# Side chains at the interface of a nanobody and a clover RNase H domain

The starting design was a 124-residue nanobody (VHH), modeled with its CDR3 lying against an RNase H type-1 domain-containing protein from Trifolium. The target sequence may represent just one domain of that protein.

Target sequence: MLVFWPRPSEDQVALNVDGSSYGNHGPAGYGGLIRNRQGLWISGFSGHINHADSLEAELLAIMHGLMLVWDYGYPNVSCISDCKNALRLIDLEPIFQPPKYIAIINAIQELISRDWNVSFVHTYREANQCADFMAKLGTKSMNNCFEIFTDIFLEPPTDLTSLLESDAEGTGYSRTNWTKARFCLGSCF

Starting nanobody: QVQLQQSGGGLVQAGGSLRLSCAASGRGFGSRTFGWFRQAPGKEREFVGGIDASGSSPTYADSVRGRFTISRDDAKATVYLQMNSLKPEDTAVYYCATTRLSQLSDDEEYYAIWGQGTQVTVSS

Predicted starting complex, target first:
Amino acid sequence: MLVFWPRPSEDQVALNVDGSSYGNHGPAGYGGLIRNRQGLWISGFSGHINHADSLEAELLAIMHGLMLVWDYGYPNVSCISDCKNALRLIDLEPIFQPPKYIAIINAIQELISRDWNVSFVHTYREANQCADFMAKLGTKSMNNCFEIFTDIFLEPPTDLTSLLESDAEGTGYSRTNWTKARFCLGSCF
Amino acid sequence: QVQLQQSGGGLVQAGGSLRLSCAASGRGFGSRTFGWFRQAPGKEREFVGGIDASGSSPTYADSVRGRFTISRDDAKATVYLQMNSLKPEDTAVYYCATTRLSQLSDDEEYYAIWGQGTQVTVSS
Repeated sequence: MLVFWPRPSEDQVALNVDGSSYGNHGPAGYGGLIRNRQGLWISGFSGHINHADSLEAELLAIMHGLMLVWDYGYPNVSCISDCKNALRLIDLEPIFQPPKYIAIINAIQELISRDWNVSFVHTYREANQCADFMAKLGTKSMNNCFEIFTDIFLEPPTDLTSLLESDAEGTGYSRTNWTKARFCLGSCF
Repeated sequence: QVQLQQSGGGLVQAGGSLRLSCAASGRGFGSRTFGWFRQAPGKEREFVGGIDASGSSPTYADSVRGRFTISRDDAKATVYLQMNSLKPEDTAVYYCATTRLSQLSDDEEYYAIWGQGTQVTVSS
């Protein structure tokens, strides 16, 4: 099956987000990027957390991504994540939300409630490679200053150029089985 | 948050019609995607059809296409399932469900919030 970068509608920007973590309570990262319908880079972010699980990283990627789009002043955003669980948690009633994630979920819900239009799209990780790259930059960051920090990228990292061009051209990616995609050999931490 | 209250349903003769209602309470009705599912006794739950926030192109399962119509009324925060030309095979508990995802999907895992279900029984 071929999967593609989900292009935003004409009046939207696309916010792709992803999280990365080492185990249940180890180093983690979150990241993402903002592109227009043509695939042109607007901005990106990469963040580090000393201790988080994978779902925390995914939720933080959504939260920080939405904050970045809001700060840019775009009124219409398509928030694209490959994590179904994170997308479901945002929608659950507070009584069903796991206590560990309540603060992050509440922050996301506050962002959604502002005067703008946020839609959510689930994608497959094969079509979310740019966001995966940005998340992994955060996980690999060896910053000793703070428990958590976020870097903003006005220009794309050089190593991301070919992936950005691939998405912009409408390249289809072969969908691998779920386990193979999650344990990308030699590049996963 | 959003809660879904279903109404309608009941017993009807084959060839008859029923309209199911799914009323949403809380914020965000206009931005949500809605799906209809059904579960017959002893069978797995199956997708019936759905409607996204635009409302312009509802999708239907093959088994109901042409007989069932899904619509939404944003002023009343309600989604409807109009069921025509009913068959005994349509006998099931019908559920409405909703998600913040903009994609319409036949995968029940996409829908976080579910109505309580309503029985539809079609006699021959």

All structures and binding outcomes here were predicted by computer, and none was measured. Residues are numbered sequentially along each chain, without an antibody numbering scheme.

Binder residues 100 to 103 ran alongside a target strand carrying Phe120, Val121 and His122, with the binder's Ser102 hydrogen bonded to the Phe120 backbone. Further along CDR3, Asp107 formed a salt bridge with target Lys84, and the backbones of Glu109 and Tyr111 hydrogen bonded to target Arg88, both partners lying in a helical stretch. The target's loop residue Asp91 paired with binder Arg32 and Arg100.

Each variant was built on, and compared with, the best design so far, called the baseline.

## 1. p.Gln103Leu

Binder Gln103, in CDR3, rested against target Val121 and hydrogen bonded to the backbone of His122. When p.Gln103Leu was introduced into the baseline, predicted binding declined sharply, and the substitution was dropped.

The variant could not be placed reliably on the target. Leucine is similar to glutamine in size but has no side-chain amide, so the lost hydrogen bond was a plausible cause.

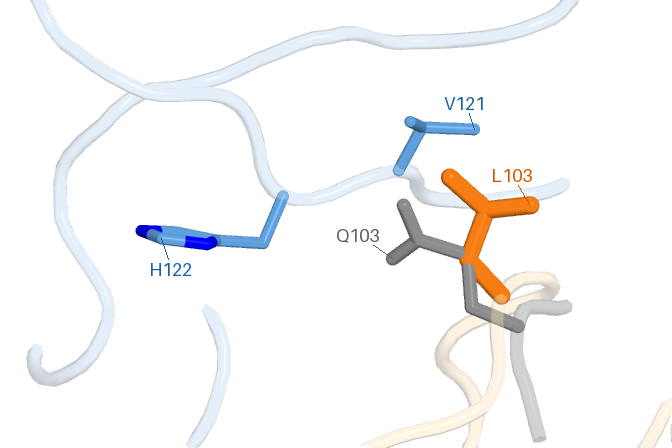
The p.Gln103Leu substitution near target Val121 and His122, with the old side chain in gray, the new one in orange and target residues in blue. Here and below, any dashes link polar atoms that lie close in one sampled model; some don't hold up in repeat predictions, and the text doesn't count them.

## 2. p.Ser31Thr

Binder Ser31, in CDR1, had no consistent contact with the target. The p.Ser31Thr variant was predicted to be roughly neutral for affinity and was not kept.

Thr31 made no lasting contact either. Threonine retains serine's hydroxyl and adds a methyl group, which apparently found nothing to engage in this baseline.

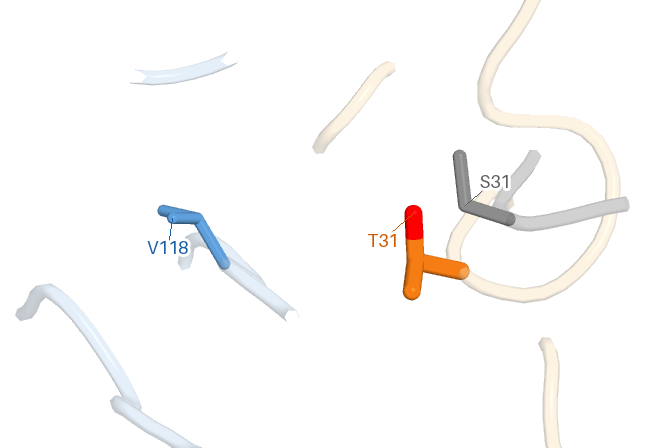
The p.Ser31Thr substitution, shown with target Val118.

## 3. p.Thr99Phe

Binder Thr99, near the start of CDR3, only grazed target Asp91. With p.Thr99Phe, the modeled grip on the target loosened, and the baseline stood.

No dependable binding arrangement emerged. A large aromatic ring in place of a small, branched side chain may have disturbed the base of the loop, though there were no contacts to check this against.

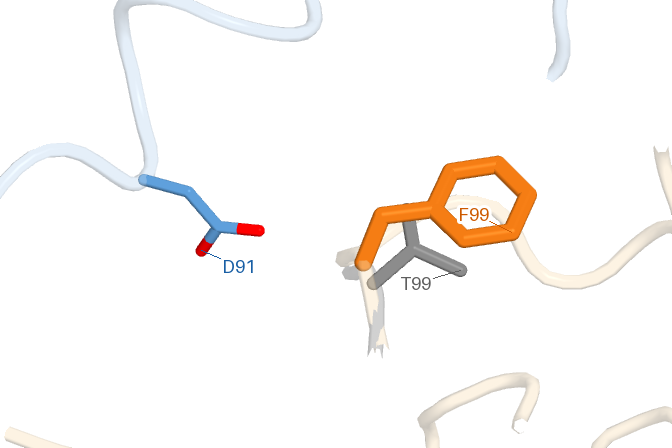
The p.Thr99Phe substitution beside target Asp91.

## 4. p.Arg32Pro

Binder Arg32, in CDR1, formed a salt bridge with target Asp91. When p.Arg32Pro was modeled, the complex was strongly destabilized, so arginine stayed.

The variant's position on the target was uncertain. Proline removes the positive charge, restricts the backbone and lacks an amide hydrogen. Either the missing salt bridge or a distorted CDR1 could have been responsible.

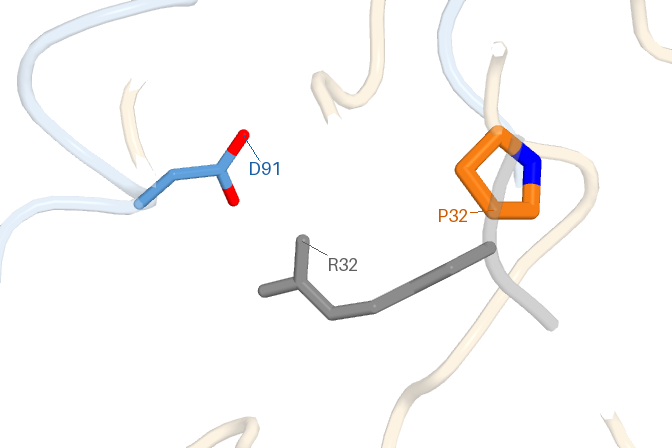
The p.Arg32Pro substitution beside target Asp91.

## 5. p.Arg100Val

Binder Arg100, in CDR3, lay against target Asp91 and Phe120, engaging Asp91 through both a salt bridge and a backbone hydrogen bond. With p.Arg100Val introduced, predicted binding improved, and this variant became the baseline.

Val100 gave up the salt bridge but kept the backbone hydrogen bond and the packing, and it added contact with target Ile90. Binder Ala112 also came against target Arg88. A compact nonpolar side chain probably suited the surface around Ile90 and Phe120 better than a long charged one, especially with binder Arg32 available to pair with Asp91.

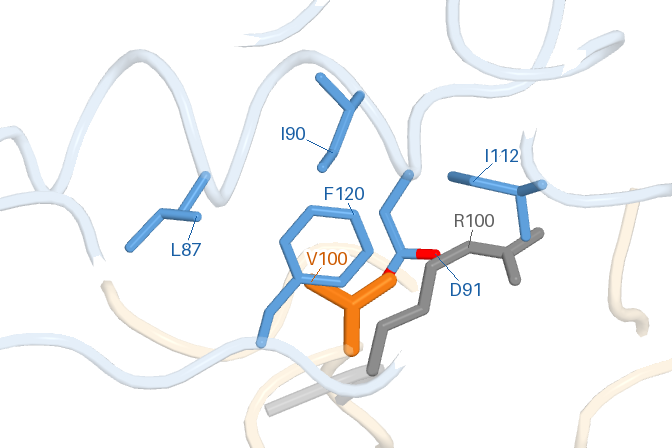
The p.Arg100Val substitution among target Leu87, Ile90, Asp91, Ile112 and Phe120.

## 6. p.Thr99Phe with Val100 present

In the new baseline, binder Thr99 still made only glancing contact with target Asp91. Here p.Thr99Phe was predicted to reduce affinity, and it was discarded.

Phe99 merely brushed Asp91. Binder Arg27 gained a salt bridge with target Asp115, while binder Ala112 lost contact with target Arg88. The ring seemingly shifted its surroundings without adding useful packing, consistent with its poor showing in the starting design.

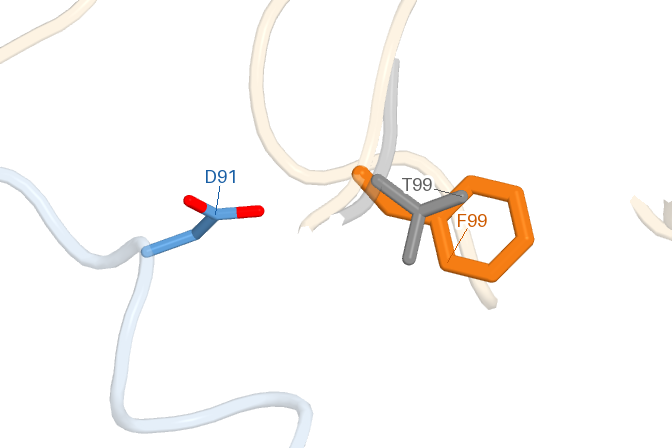
The p.Thr99Phe substitution in the Val100 background, with target Asp91.

## 7. p.Gln103Trp

Binder Gln103 now lay against both Val121 and His122 of the target, still hydrogen bonded to the His122 backbone. The predicted grip of the p.Gln103Trp variant loosened greatly, and glutamine was retained.

As with leucine, the model gave no trustworthy placement. Tryptophan can donate a hydrogen bond, but from a bulky, rigid ring. Together, the two variants suggested that this position needed the reach and geometry of glutamine's amide.

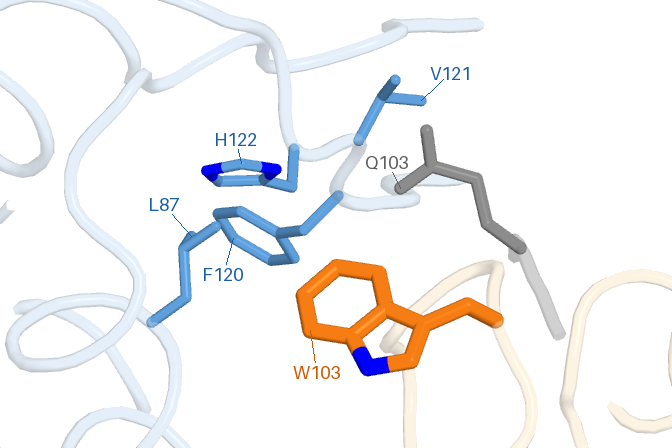
The p.Gln103Trp substitution near target Leu87, Phe120, Val121 and His122.

## 8. p.Ala112Tyr

Binder Ala112, late in CDR3, touched target Arg88 and Asp91. When p.Ala112Tyr was modeled, the stability of the complex was essentially unaffected, and the baseline was kept.

Tyr112 met the same target residues, while binder Val100 lost contact with target Ile90. There appeared to be room for a ring here, but no net benefit from it.

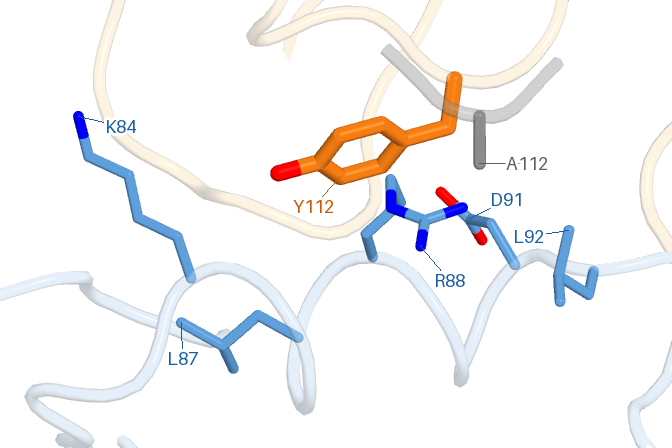
The p.Ala112Tyr substitution near target Lys84, Leu87, Arg88, Asp91 and Leu92.

## 9. p.Ala112Gly

The p.Ala112Gly substitution removed the methyl group from the same binder residue, which lay against target Arg88 and Asp91. Predicted binding held about steady, and alanine remained.

Gly112 had no persistent target contact. Since neither enlarging nor removing the side chain mattered much, these contacts probably contributed little.

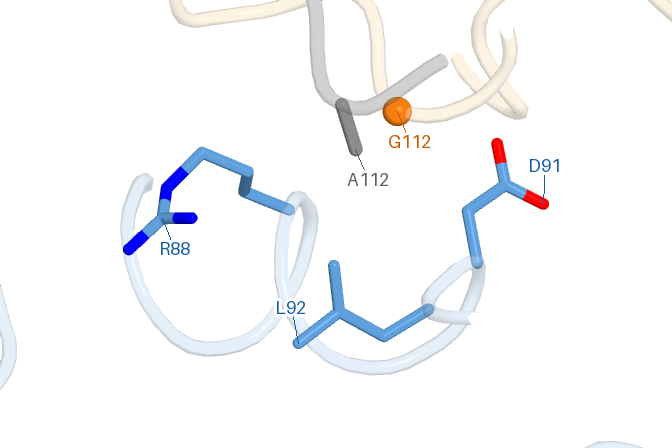
The p.Ala112Gly substitution near target Arg88, Asp91 and Leu92.

## 10. p.Tyr110Trp

Binder Tyr110, in CDR3, sat against target Lys84 and His122 and hydrogen bonded to the latter. The p.Tyr110Trp variant was predicted to enhance affinity and became the baseline.

Trp110 lost the hydrogen bond but kept both neighbors and extended to target Leu87 and Arg88. Meanwhile, binder Leu101 lost contact with Leu87, and binder Ala112 with Arg88. The broader indole ring likely spanned helix and strand more effectively, covering leucine and the hydrocarbon stems of lysine and arginine.

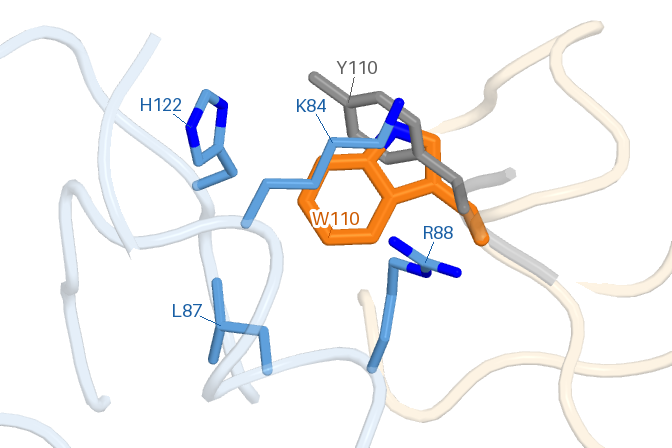
The p.Tyr110Trp substitution among target Lys84, Leu87, Arg88 and His122.

## 11. p.Val100Tyr

Binder Val100 contacted target Ile90, Asp91 and Phe120, with its backbone hydrogen bonded to Asp91. With p.Val100Tyr, the computed grip loosened, so valine was kept.

Tyr100 preserved that bond and the contacts with Asp91 and Phe120. It exchanged Ile90 for target Ile112 and added a backbone hydrogen bond with Phe120. The contacts alone did not explain the decline, but valine's advantage over both arginine and tyrosine suggested a site suited to a small nonpolar residue.

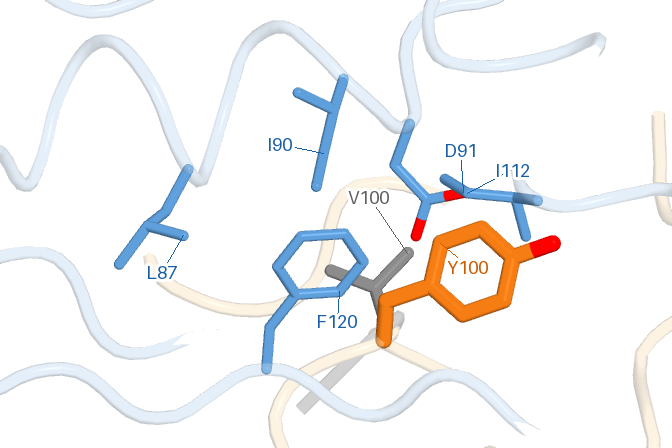
The p.Val100Tyr substitution among target Leu87, Ile90, Asp91, Ile112 and Phe120.

## 12. p.Ser31Thr with Val100 and Trp110 present

By this stage, binder Ser31 rested against target Ser119. When p.Ser31Thr was modeled in this background, the complex was stabilized, and the variant became the baseline.

Thr31 contacted target Asn117, Val118 and Ser119 and hydrogen bonded to the Val118 backbone. Binder Arg27 also gained a hydrogen bond to the backbone of target Arg114. The same substitution had been neutral when residue 31 had no regular partner. The intervening changes had presumably brought CDR1 close enough to the strand for threonine's methyl and hydroxyl to be useful.

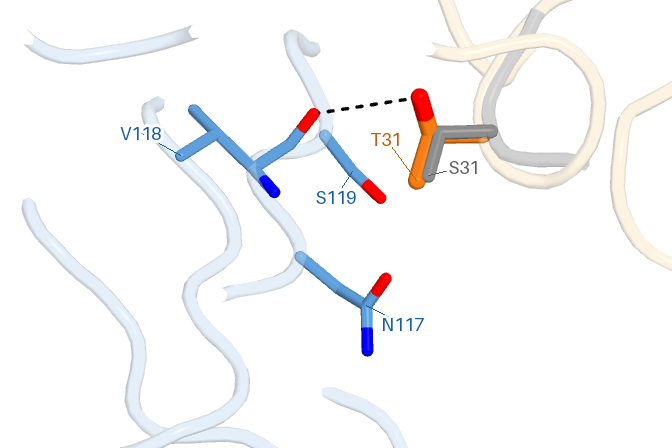
The p.Ser31Thr substitution alongside target Asn117, Val118 and Ser119.

## 13. p.Gly30Ser

Binder Gly30, in CDR1, made no regular contact with the target. On introduction of p.Gly30Ser, predicted binding stayed about level, and the baseline did not change.

Ser30 only skimmed target Asn117. A small polar side chain seemed to be tolerated here without finding a substantial interaction.

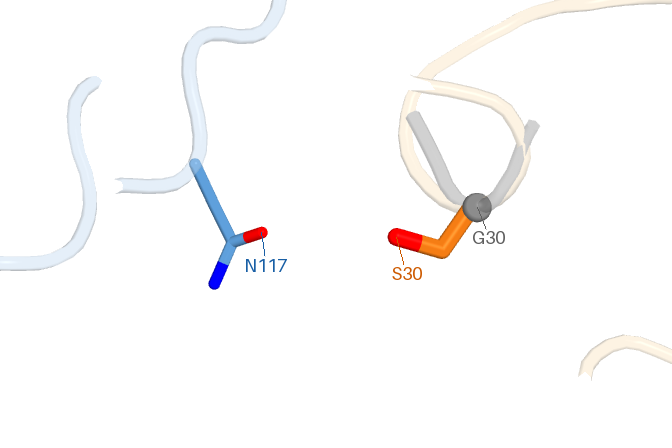
The p.Gly30Ser substitution near target Asn117.

## 14. p.Thr33Ser

Binder Thr33, next to Arg32 in CDR1, had no sustained target contact. The p.Thr33Ser variant was predicted to raise affinity and was carried forward as the baseline.

Ser33 also stayed off the target, and binder Thr31 lost contact with target Asn117, so the contacts did not account for the gain. Removing a methyl group may have let CDR1 settle differently, but that was conjecture.

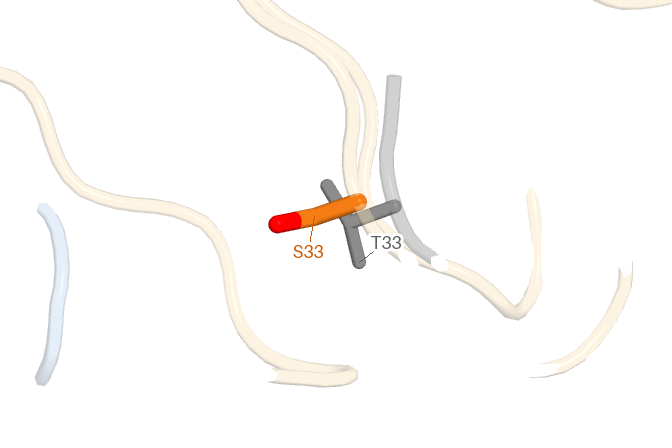
The p.Thr33Ser substitution, with no target residue close enough to be drawn.

## 15. p.Leu101Asn

Binder Leu101, in CDR3, lay across target Phe120, Val121 and His122. The modeled grip of the p.Leu101Asn variant loosened, and leucine stayed.

Asn101 made only faint contact with those residues. Binder Gln103 also lost its packing against His122, although binder Gln1 gained contact with target Glu93. A polar amide was probably a poor replacement for leucine's hydrocarbon on this largely nonpolar stretch.

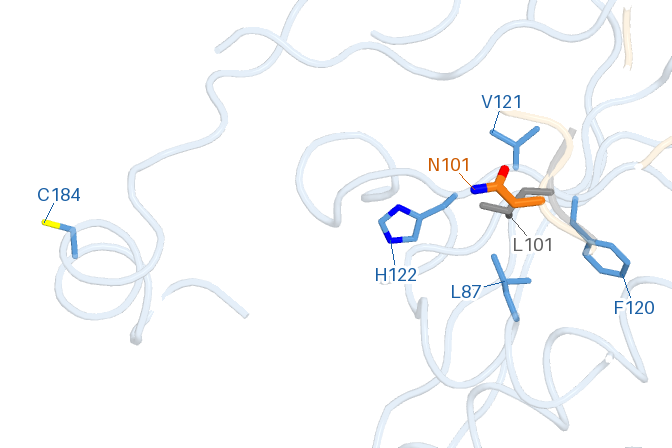
The p.Leu101Asn substitution near target Leu87, Phe120, Val121, His122 and Cys184.

## 16. p.Ser57Asp

Binder Ser57, in CDR2, did not consistently reach the target. When p.Ser57Asp was modeled, the complex was largely unaffected, and the substitution was not adopted.

Asp57 likewise found no partner, though binder Thr31 regained contact with target Asn117. The added charge was probably too far from the interface to matter.

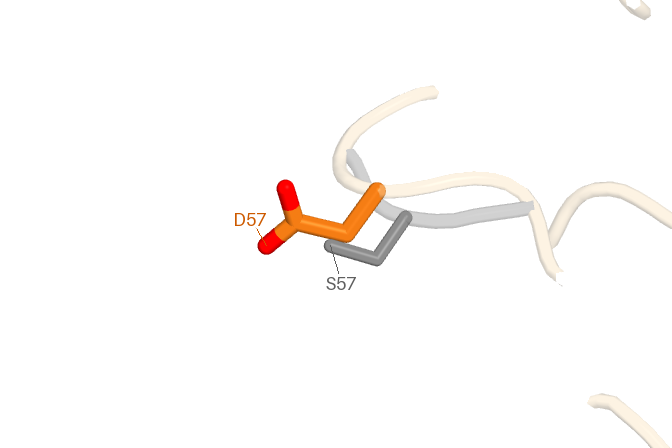
The p.Ser57Asp substitution, with no target residue near enough to be shown.

## 17. p.Leu104Val

Binder Leu104, although in CDR3, had no stable target contact. With p.Leu104Val introduced, predicted binding scarcely moved, and the baseline was retained.

Val104 remained unengaged, and binder Thr31 again picked up target Asn117. That contact had come and gone without tracking the outcomes, which suggested it was incidental.

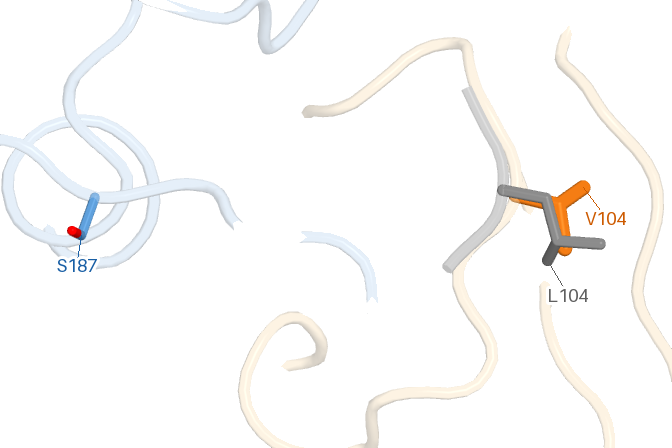
The p.Leu104Val substitution, shown with target Ser187.

## The resulting design and what the target wants

The best design combined p.Arg100Val, p.Tyr110Trp, p.Ser31Thr and p.Thr33Ser. It was predicted to bind far better than the starting nanobody, with a confidently modeled interface.

Final nanobody: QVQLQQSGGGLVQAGGSLRLSCAASGRGFGTRSFGWFRQAPGKEREFVGGIDASGSSPTYADSVRGRFTISRDDAKATVYLQMNSLKPEDTAVYYCATTVLSQLSDDEEWYAIWGQGTQVTVSS

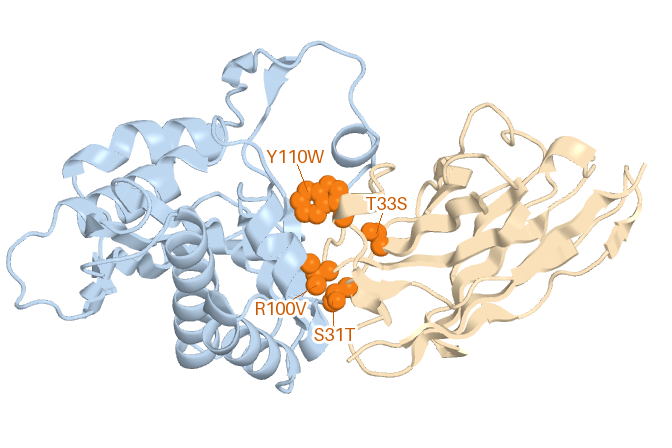
The whole final complex, with the target in pale blue, the binder in pale orange and the side chains that differ from the start as orange spheres.

Along the target strand from Val118 to His122, the predictions favored backbone hydrogen bonds supported by close packing. On the binder, that meant nonpolar leucine at 101, Ser102 bonded to the target's Phe120 backbone, and a glutamine amide at 103. Threonine at 31 helped once CDR1 reached the strand, and serine was favored at 33 for reasons that remained unclear.

Around the target's helix and Asp91, the predictions favored a broad tryptophan ring at binder position 110, a compact nonpolar valine at 100, and Arg32 as the charged partner for Asp91. Binder Asp107 and Glu109 formed salt bridges with target Lys84 in the final model, although neither was varied.

The substitutions tried at binder positions 30, 57, 104 and 112 made little predicted difference. The predictions argued against phenylalanine at 99, long or bulky side chains at 100 and polar asparagine at 101, and most strongly against proline at 32 and leucine or tryptophan at 103.